# Side-chain chemistry at a nanobody interface with RecX

A surface that mixes exposed hydrophobic groups with polar and charged ones poses a chemical problem: a binder must cover the former without depriving the latter of hydrogen bonds. The site examined here, on the regulatory protein RecX from Veillonellaceae, was such a surface, formed by helices and adjoining loops. The target sequence may represent a single domain.

Target sequence: MDYREAYEKALQLLNVRFLSEGELKAKLRRRGVDDDVLKDVVAALEGEHFLDDQRLARDVYRYYARKGQYGHLYIVNRLRRRCLPVPEDVERPDEYALAGNLVKRKFSYRADEARKAARFLQYRGFSPSVIRDVLEDFTVH

Starting nanobody (VHH): EVQLVESGGGVVQPGGSLRLSCVASRITSSIFVMAWYRQTPGNQRDWLATINNPGQIRYADSVKGRFTVSRDNAKNTVYLQMNSLRPEDTALYYCRDGPDFYWGQGTLVTVSS

Backbone model:
Amino acid sequence: MDYREAYEKALQLLNVRFLSEGELKAKLRRRGVDDDVLKDVVAALEGEHFLDDQRLARDVYRYYARKGQYGHLYIVNRLRRRCLPVPEDVERPDEYALAGNLVKRKFSYRADEARKAARFLQYRGFSPSVIRDVLEDFTVH
Amino acid sequence: EVQLVESGGGVVQPGGSLRLSCVASRITSSIFVMAWYRQTPGNQRDWLATINNPGQIRYADSVKGRFTVSRDNAKNTVYLQMNSLRPEDTALYYCRDGPDFYWGQGTLVTVSS
């Protein structure tokens, strides 16, 4: 696949959804595009603003943060699956407030439910220190 | 391949509005990812915005909040709505789709007091 064919295919893929550089390279490499051609296609698409990993990373982070159900570590994992950097210029979720609200709606604050609550919060990517602090409420009642 | 034609330029006073259109030629294929650019004499083309088929959009910081991109897939048309126009927005405006490696003639926007 020559440069022009690879560039056209890249735009067809981006027309479905915006992709990271890593996602686009993987899709083109599977279609037999050589690394020299990939380098040139990516450089052109970045210069023309069809690829922008920093903007995409901010959009993805904000999407999950606004759901109000996820801690930072969950969102970092979603970004890594898409070959995206972790943005530094986004508002992080208030993990203690969010985790507390989720646990309040789901659990009865009995000591025998603490392990289930910990797994629930861990799956949603809340930090170990936040999980520990939220679970202290289970031991009071 | 798609050939894109820009239109809707004209003369407008500062603070005014214009809507530019970018229409796909019916010679080849449907519109892909589409981008708007502008150029003043002696300068490189400045990127303004990009839109894909489902309507995901990126804006340059210089126009965010004043310019809006939209598309009408039934008409194979992408629009650039420009509000609160300033004299520094005076330029030749272009749209581009990836399969088209040529720049068209563009559409001239003049913002004059």

Residues were numbered sequentially along each chain, not by an antibody convention. All structures and binding outcomes were computed, not measured.

The target's helices contributed Y7, L11, L14, N15, V16, E48 and R55, among others, and its loops R17, F18, H49 and F50. The starting nanobody met them with all three complementarity-determining regions (CDRs) and some framework residues. Each mutant was compared with the parent sequence, the best design up to that point. All mutations were in the binder.

## 1. T50→L + R58→I + P99→T

In CDR2, T50 lay against target F50, while R58 touched target F18 and D52 and hydrogen-bonded to the F50 backbone. P99, in CDR3, grazed target E8 and L11.

The combination was predicted to improve binding and became the parent sequence. L50 reached both target phenylalanines, I58 rested on target F18 and R55, and T99 remained marginal. Binder D61 exchanged its salt bridge with target R55 for one with R62. Better hydrophobic cover of the aromatic rings was a plausible cause, although no mutation was tested alone.

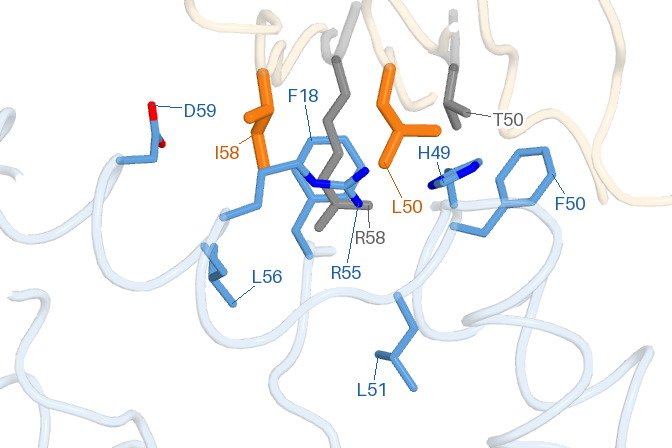
R58→I and T50→L near target F18, F50 and R55, with old side chains gray, new ones orange and target residues blue. These views use one predicted model apiece and draw its polar contacts as dashes; the text counts only contacts that most of the models share.

## 2. I31→H + L50→T + I57→L

I31, in CDR1, skimmed target N15. In CDR2, L50 covered target F18 and F50, and I57 lightly touched target F18 and D59.

The calculation strongly disfavored this mutant. H31 had no persistent contact and L57 stayed peripheral, while T50 retained both rings and hydrogen-bonded to the target H49 backbone. Threonine's smaller nonpolar surface may have mattered, but the three effects could not be separated.

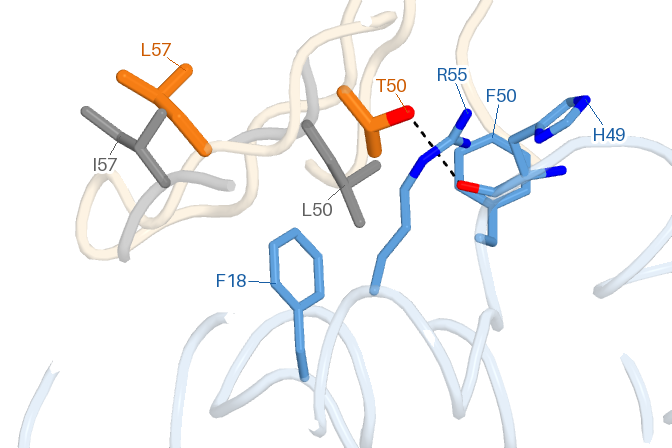
L50→T and I57→L with target F18, H49, F50 and R55.

## 3. S29→A + I57→Y + I58→K

S29, in CDR1, had no lasting target contact. I57 brushed target F18 and D59, and I58 pressed against target F18 and R55.

The mutant came out far behind in the prediction, with no reliable binding geometry. Lysine may have placed positive charge near target R55, though the bulky tyrosine was also a suspect.

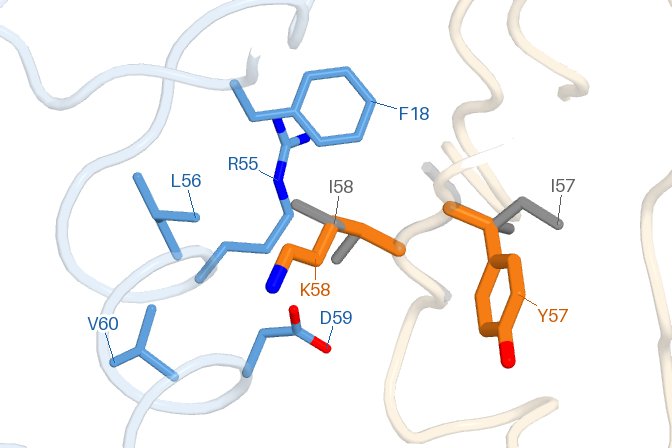
I58→K and I57→Y overlaid on the parent pose, near target F18, R55 and D59.

## 4. G98→M

G98, in CDR3, hydrogen-bonded through its backbone to target Y7.

Methionine was favored by the calculation and carried forward. It lay against target E48 and F50, and binder I31 gained contacts with target Q12 and N15, although binder V33 and A35 lost some of theirs. The flexible, nonpolar side chain probably filled space beside target F50 that glycine could not reach.

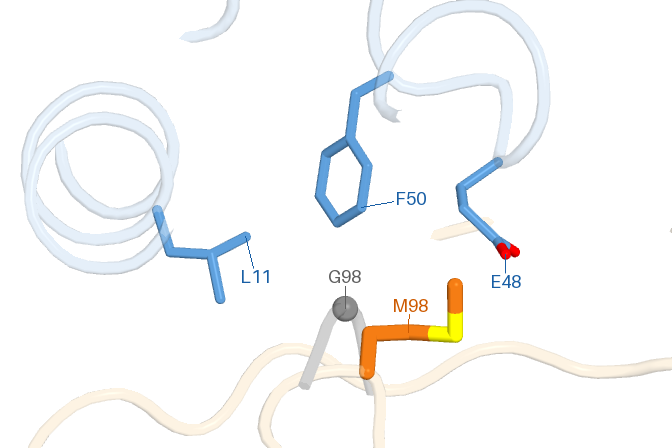
G98→M with target L11, E48 and F50.

## 5. L50→T + N52→W + F101→I

L50 contacted target H49 and F50. N52, in CDR2, hydrogen-bonded to the target L14 backbone and nestled against N15 and F18. F101, in CDR3, met target Y7 and E48.

Together these mutations were predicted to impair binding severely, and the complex could not be modelled with confidence. Tryptophan may have been too large for the asparagine's place, while the other mutations reduced hydrophobic surface.

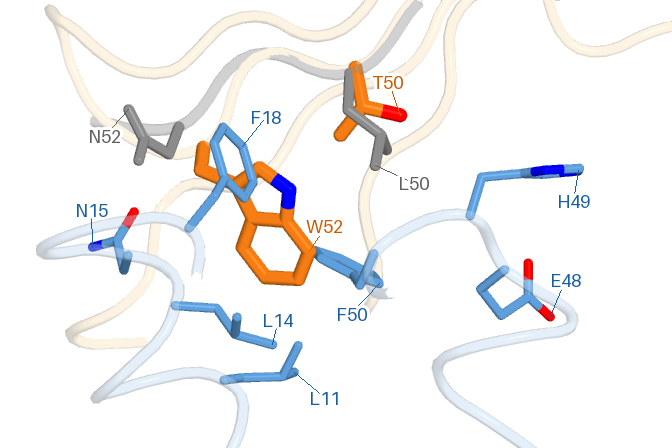
N52→W and L50→T superimposed on the parent pose, with target L14, N15, F18 and F50.

## 6. S30→R

S30, in CDR1, made only glancing contact with target N15.

Arginine came out behind in the prediction. It just reached target Q12 and formed no salt bridge, while binder F101 lost contact with target E48. These small changes offered no clear explanation.

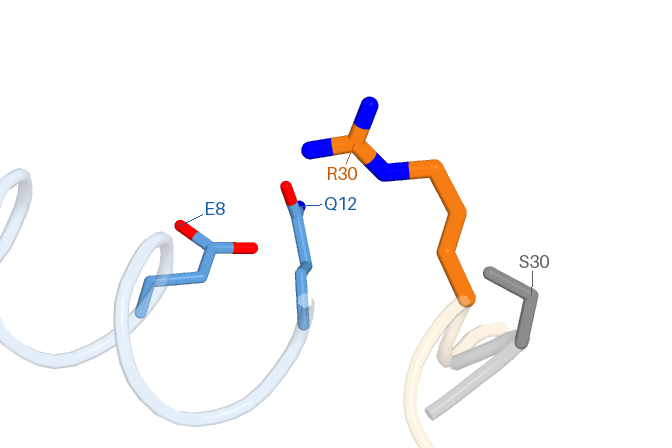
S30→R near target E8 and Q12.

## 7. I57→Y

I57 sat at the edge of the interface, grazing target F18.

The predicted result was a large impairment of binding. Tyrosine touched the same ring just as lightly, so the contacts did not account for it. The β-branched isoleucine may have supported the shape of CDR2, and its replacement could have contributed to the result for mutant 3.

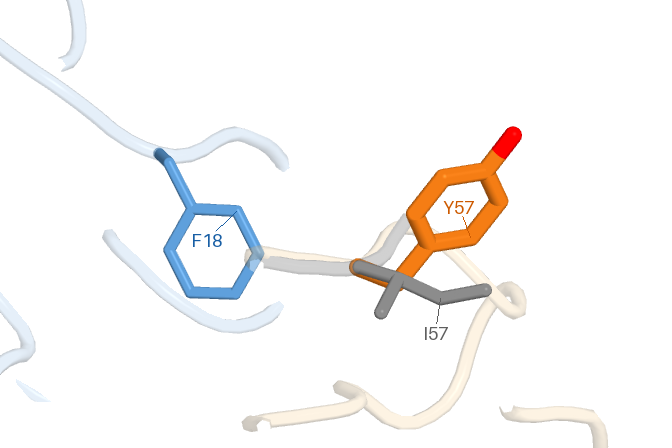
I57→Y beside target F18.

## 8. V33→F

V33, in CDR1, rested against target N15 and F50.

Phenylalanine was predicted to improve binding, and this mutant became the parent sequence. The ring spread across target L11, L14 and N15. Binder W47 gained contact with target F50 and binder F101 with target L11, while binder I31 lost its close contacts. The larger side chain probably covered the helix's exposed leucines more fully than valine could.

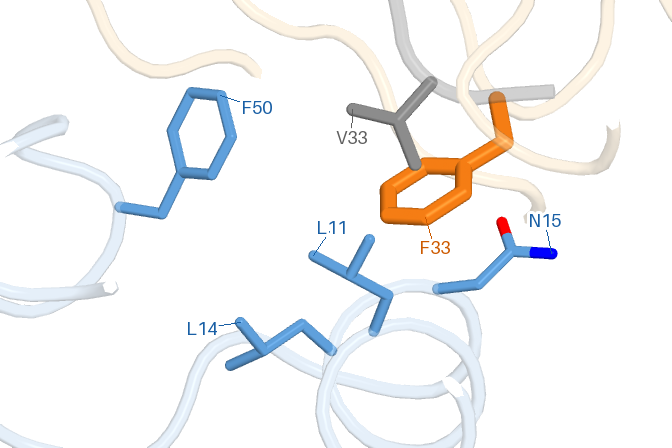
V33→F with target L11, L14, N15 and F50.

## 9. L50→I

L50 now bridged target F18 and F50.

Its isomer was heavily disfavored by the calculation. I50 still touched both rings, although binder N53 no longer packed against target N15. Since the two side chains are similarly hydrophobic, shape was the likely difference: branching nearer the backbone may have disturbed the seating of CDR2.

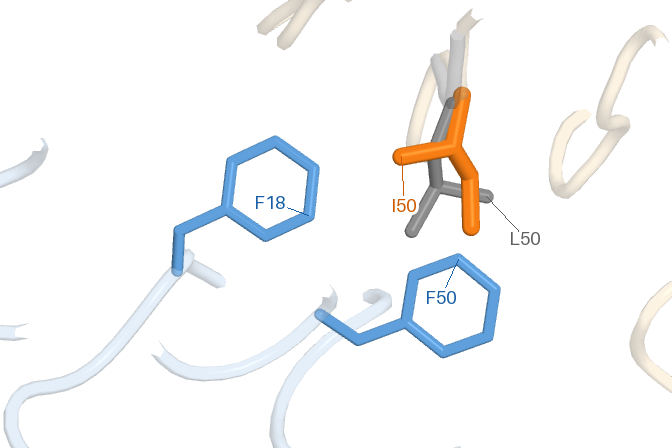
L50→I with target F18 and F50.

## 10. F33→I + I57→N + I58→N

F33 covered target L11, L14 and N15, I57 skimmed target F18, and I58 leaned on target F18 and R55.

This mutant fell far behind in the prediction. I33 touched target F50 in place of L11, N57 remained marginal, and N58 added a hydrogen bond to the target H49 backbone. Binder N53 lost its backbone hydrogen bonds with target N15. The new polar contacts probably failed to repay this loss and the reduced hydrophobic surface.

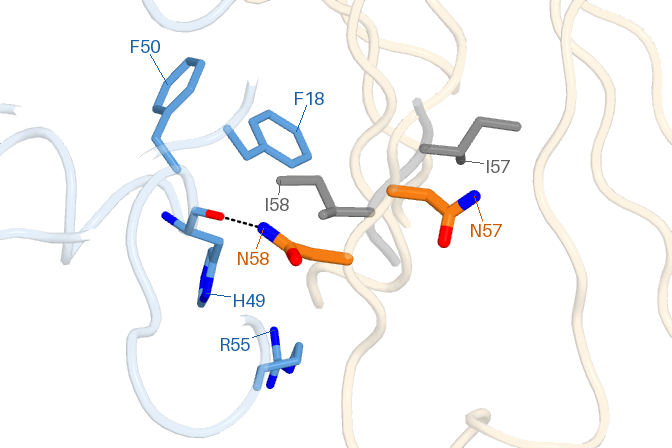
I58→N and I57→N near target F18, H49 and R55.

## 11. F33→V + N52→F + I58→R

F33 lay along the target helix at L11, L14 and N15, N52 hydrogen-bonded to the target L14 backbone, and I58 contacted target F18 and R55.

Binding was predicted to be greatly impaired, and the pose shifted. V33 touched only target F50. F52 packed broadly, but its ring could not supply the hydrogen bond. R58 bonded to the target H49 and F50 backbones while bringing like charge close to target R55. Any of the three mutations could have contributed.

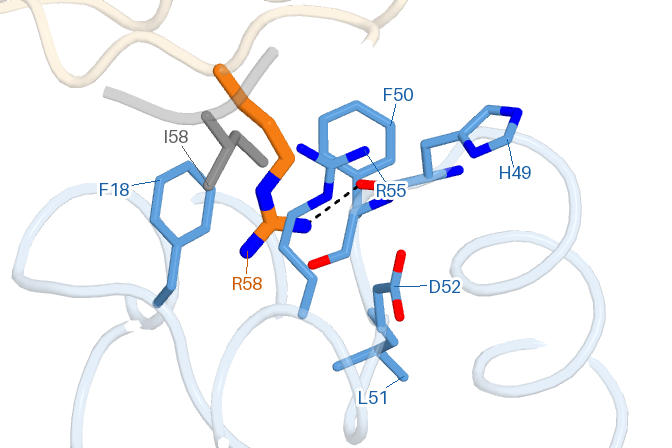
I58→R with target F18, H49, F50 and R55.

## 12. L50→D + P54→N + I57→T

Within CDR2, L50 spanned target F18 and F50, P54 rested on target V16, and I57 brushed target F18.

The calculation strongly disfavored the combination and gave no dependable pose. Burying a carboxylate against aromatic rings would be costly, and removing proline may also have loosened the loop.

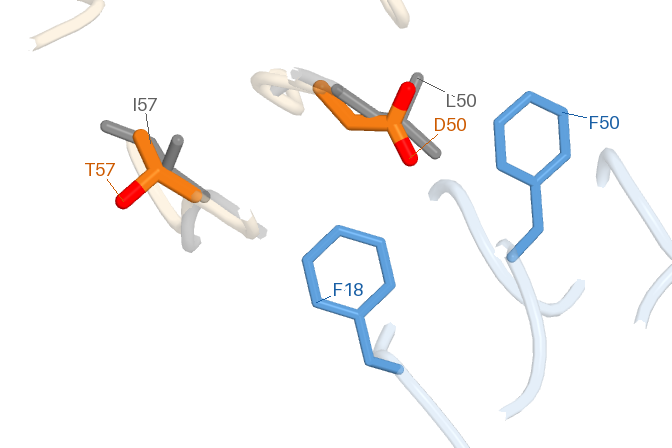
L50→D and I57→T placed on the parent pose, beside target F18 and F50.

## 13. N52→R

N52 fitted against target N15 and F18, with its amide bonded to the L14 backbone.

Arginine came out far behind in the prediction, leaving the binding geometry uncertain. A long, charged side chain probably could not reproduce that close fit. The poor showing of mutants containing tryptophan or phenylalanine here was consistent with a need for a compact polar residue.

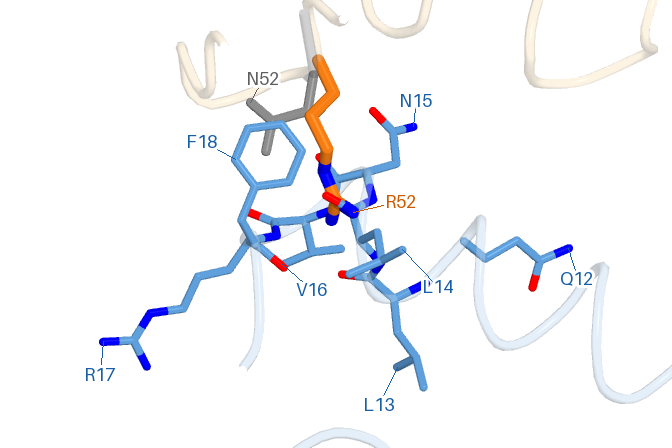
N52→R overlaid on the parent pose, with target L14, N15 and F18.

## 14. Q56→W

Q56, in CDR2, packed against target F18 and hydrogen-bonded to its backbone.

Tryptophan was predicted to impair binding greatly. It kept the packing but lost the hydrogen bond, suggesting that extra aromatic surface could not replace a well-placed amide.

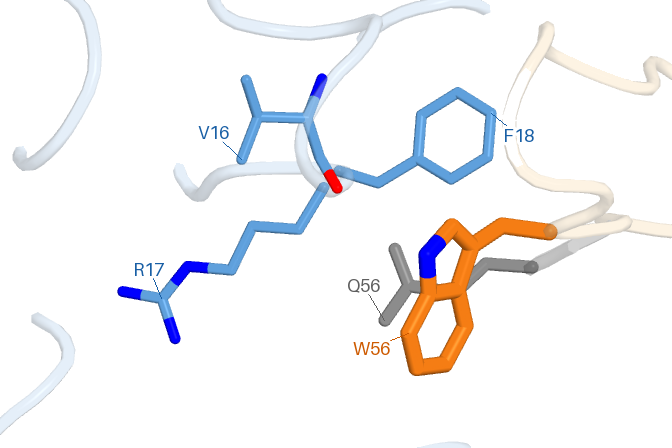
Q56→W near target V16, R17 and F18.

## 15. F32→V

F32, in CDR1, only grazed target N15 in this parent sequence.

The prediction was essentially unchanged, and the parent was retained. Valine made the same faint contact, implying that the ring had contributed little.

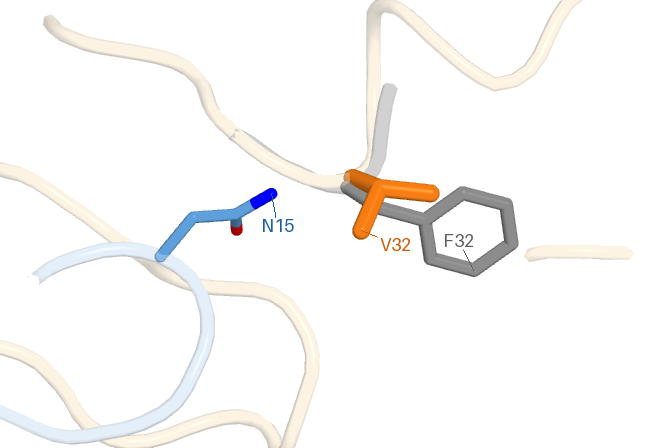
F32→V beside target N15.

## 16. P54→T + I57→K + F101→Y

P54 contacted target V16, I57 lightly touched target F18, and F101 lay against target Y7 and L11.

The mutant was strongly disfavored by the calculation, which found no convincing pose. Each mutation added polarity at a nonpolar contact, a possible cause that could not be assigned to any one position.

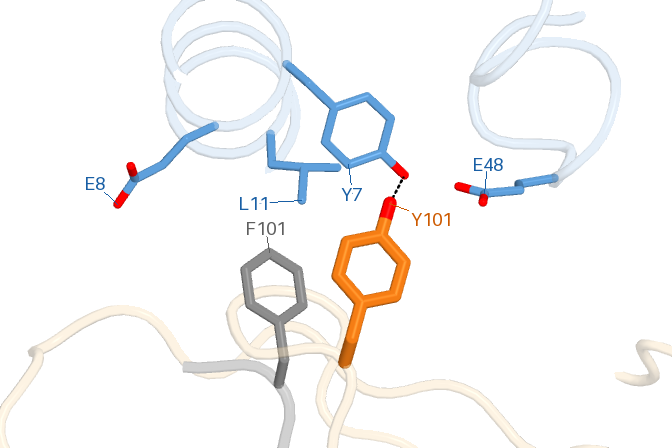
F101→Y superimposed on the parent pose, with target Y7, E8, L11 and E48.

## 17. I58→V

I58 packed against target F18 and R55.

Valine came out behind in the prediction. It kept both partners but, being one methylene smaller, probably filled the space less completely.

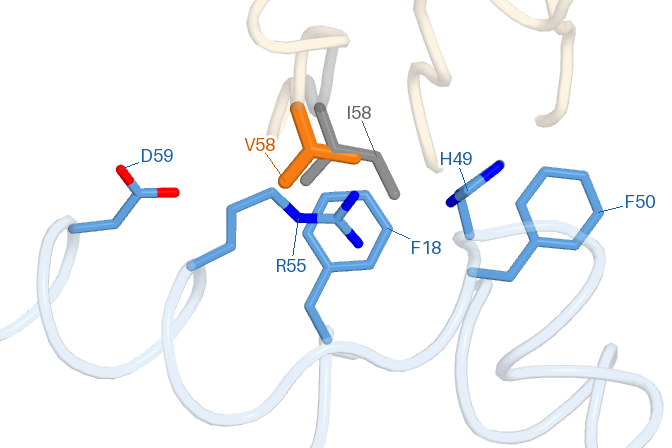
I58→V with target F18, F50 and R55.

## The resulting design and the preferences of the site

The best design was mutant 8, carrying V33→F + T50→L + R58→I + G98→M + P99→T. It came out far ahead of the starting nanobody in the prediction, with a confidently modelled interface.

Final sequence: EVQLVESGGGVVQPGGSLRLSCVASRITSSIFFMAWYRQTPGNQRDWLALINNPGQIIYADSVKGRFTVSRDNAKNTVYLQMNSLRPEDTALYYCRDMTDFYWGQGTLVTVSS

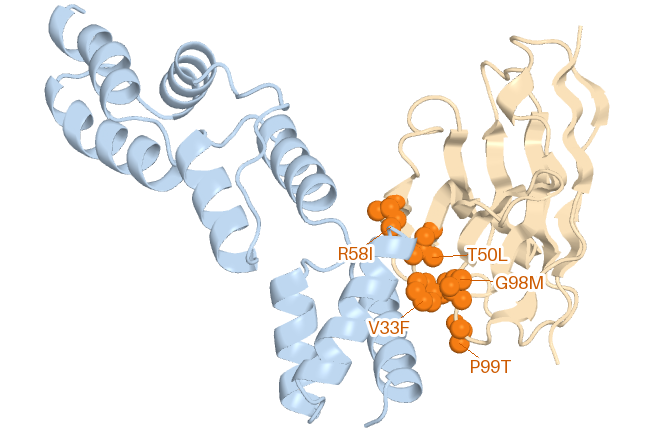
The final complex, with the target pale blue, the binder pale orange and side chains that differ from the start as orange spheres.

The predictions favored closely fitted hydrophobic side chains over the target's leucines and phenylalanines. Binder F33 covered target L11 and L14, and M98 reached target F50. Around target F18, leucine was preferred to isoleucine at binder position 50, and isoleucine to valine at 58. Binder W47, P54 and F101 extended the packing to target H49, V16 and Y7, respectively, though none was tested alone.

The predictions also favored keeping the binder amides N52 and Q56, which bonded to the target backbone at L14 and F18, while binder N53 paired with target N15. Binder position 32 tolerated a smaller residue, whereas the peripheral I57 was best left alone. The changes to avoid, by these calculations, were bulky replacements at binder positions 52, 56 and 57, arginine at 30 and, on the weaker evidence of combined mutations, polar or charged residues at 50 and 58.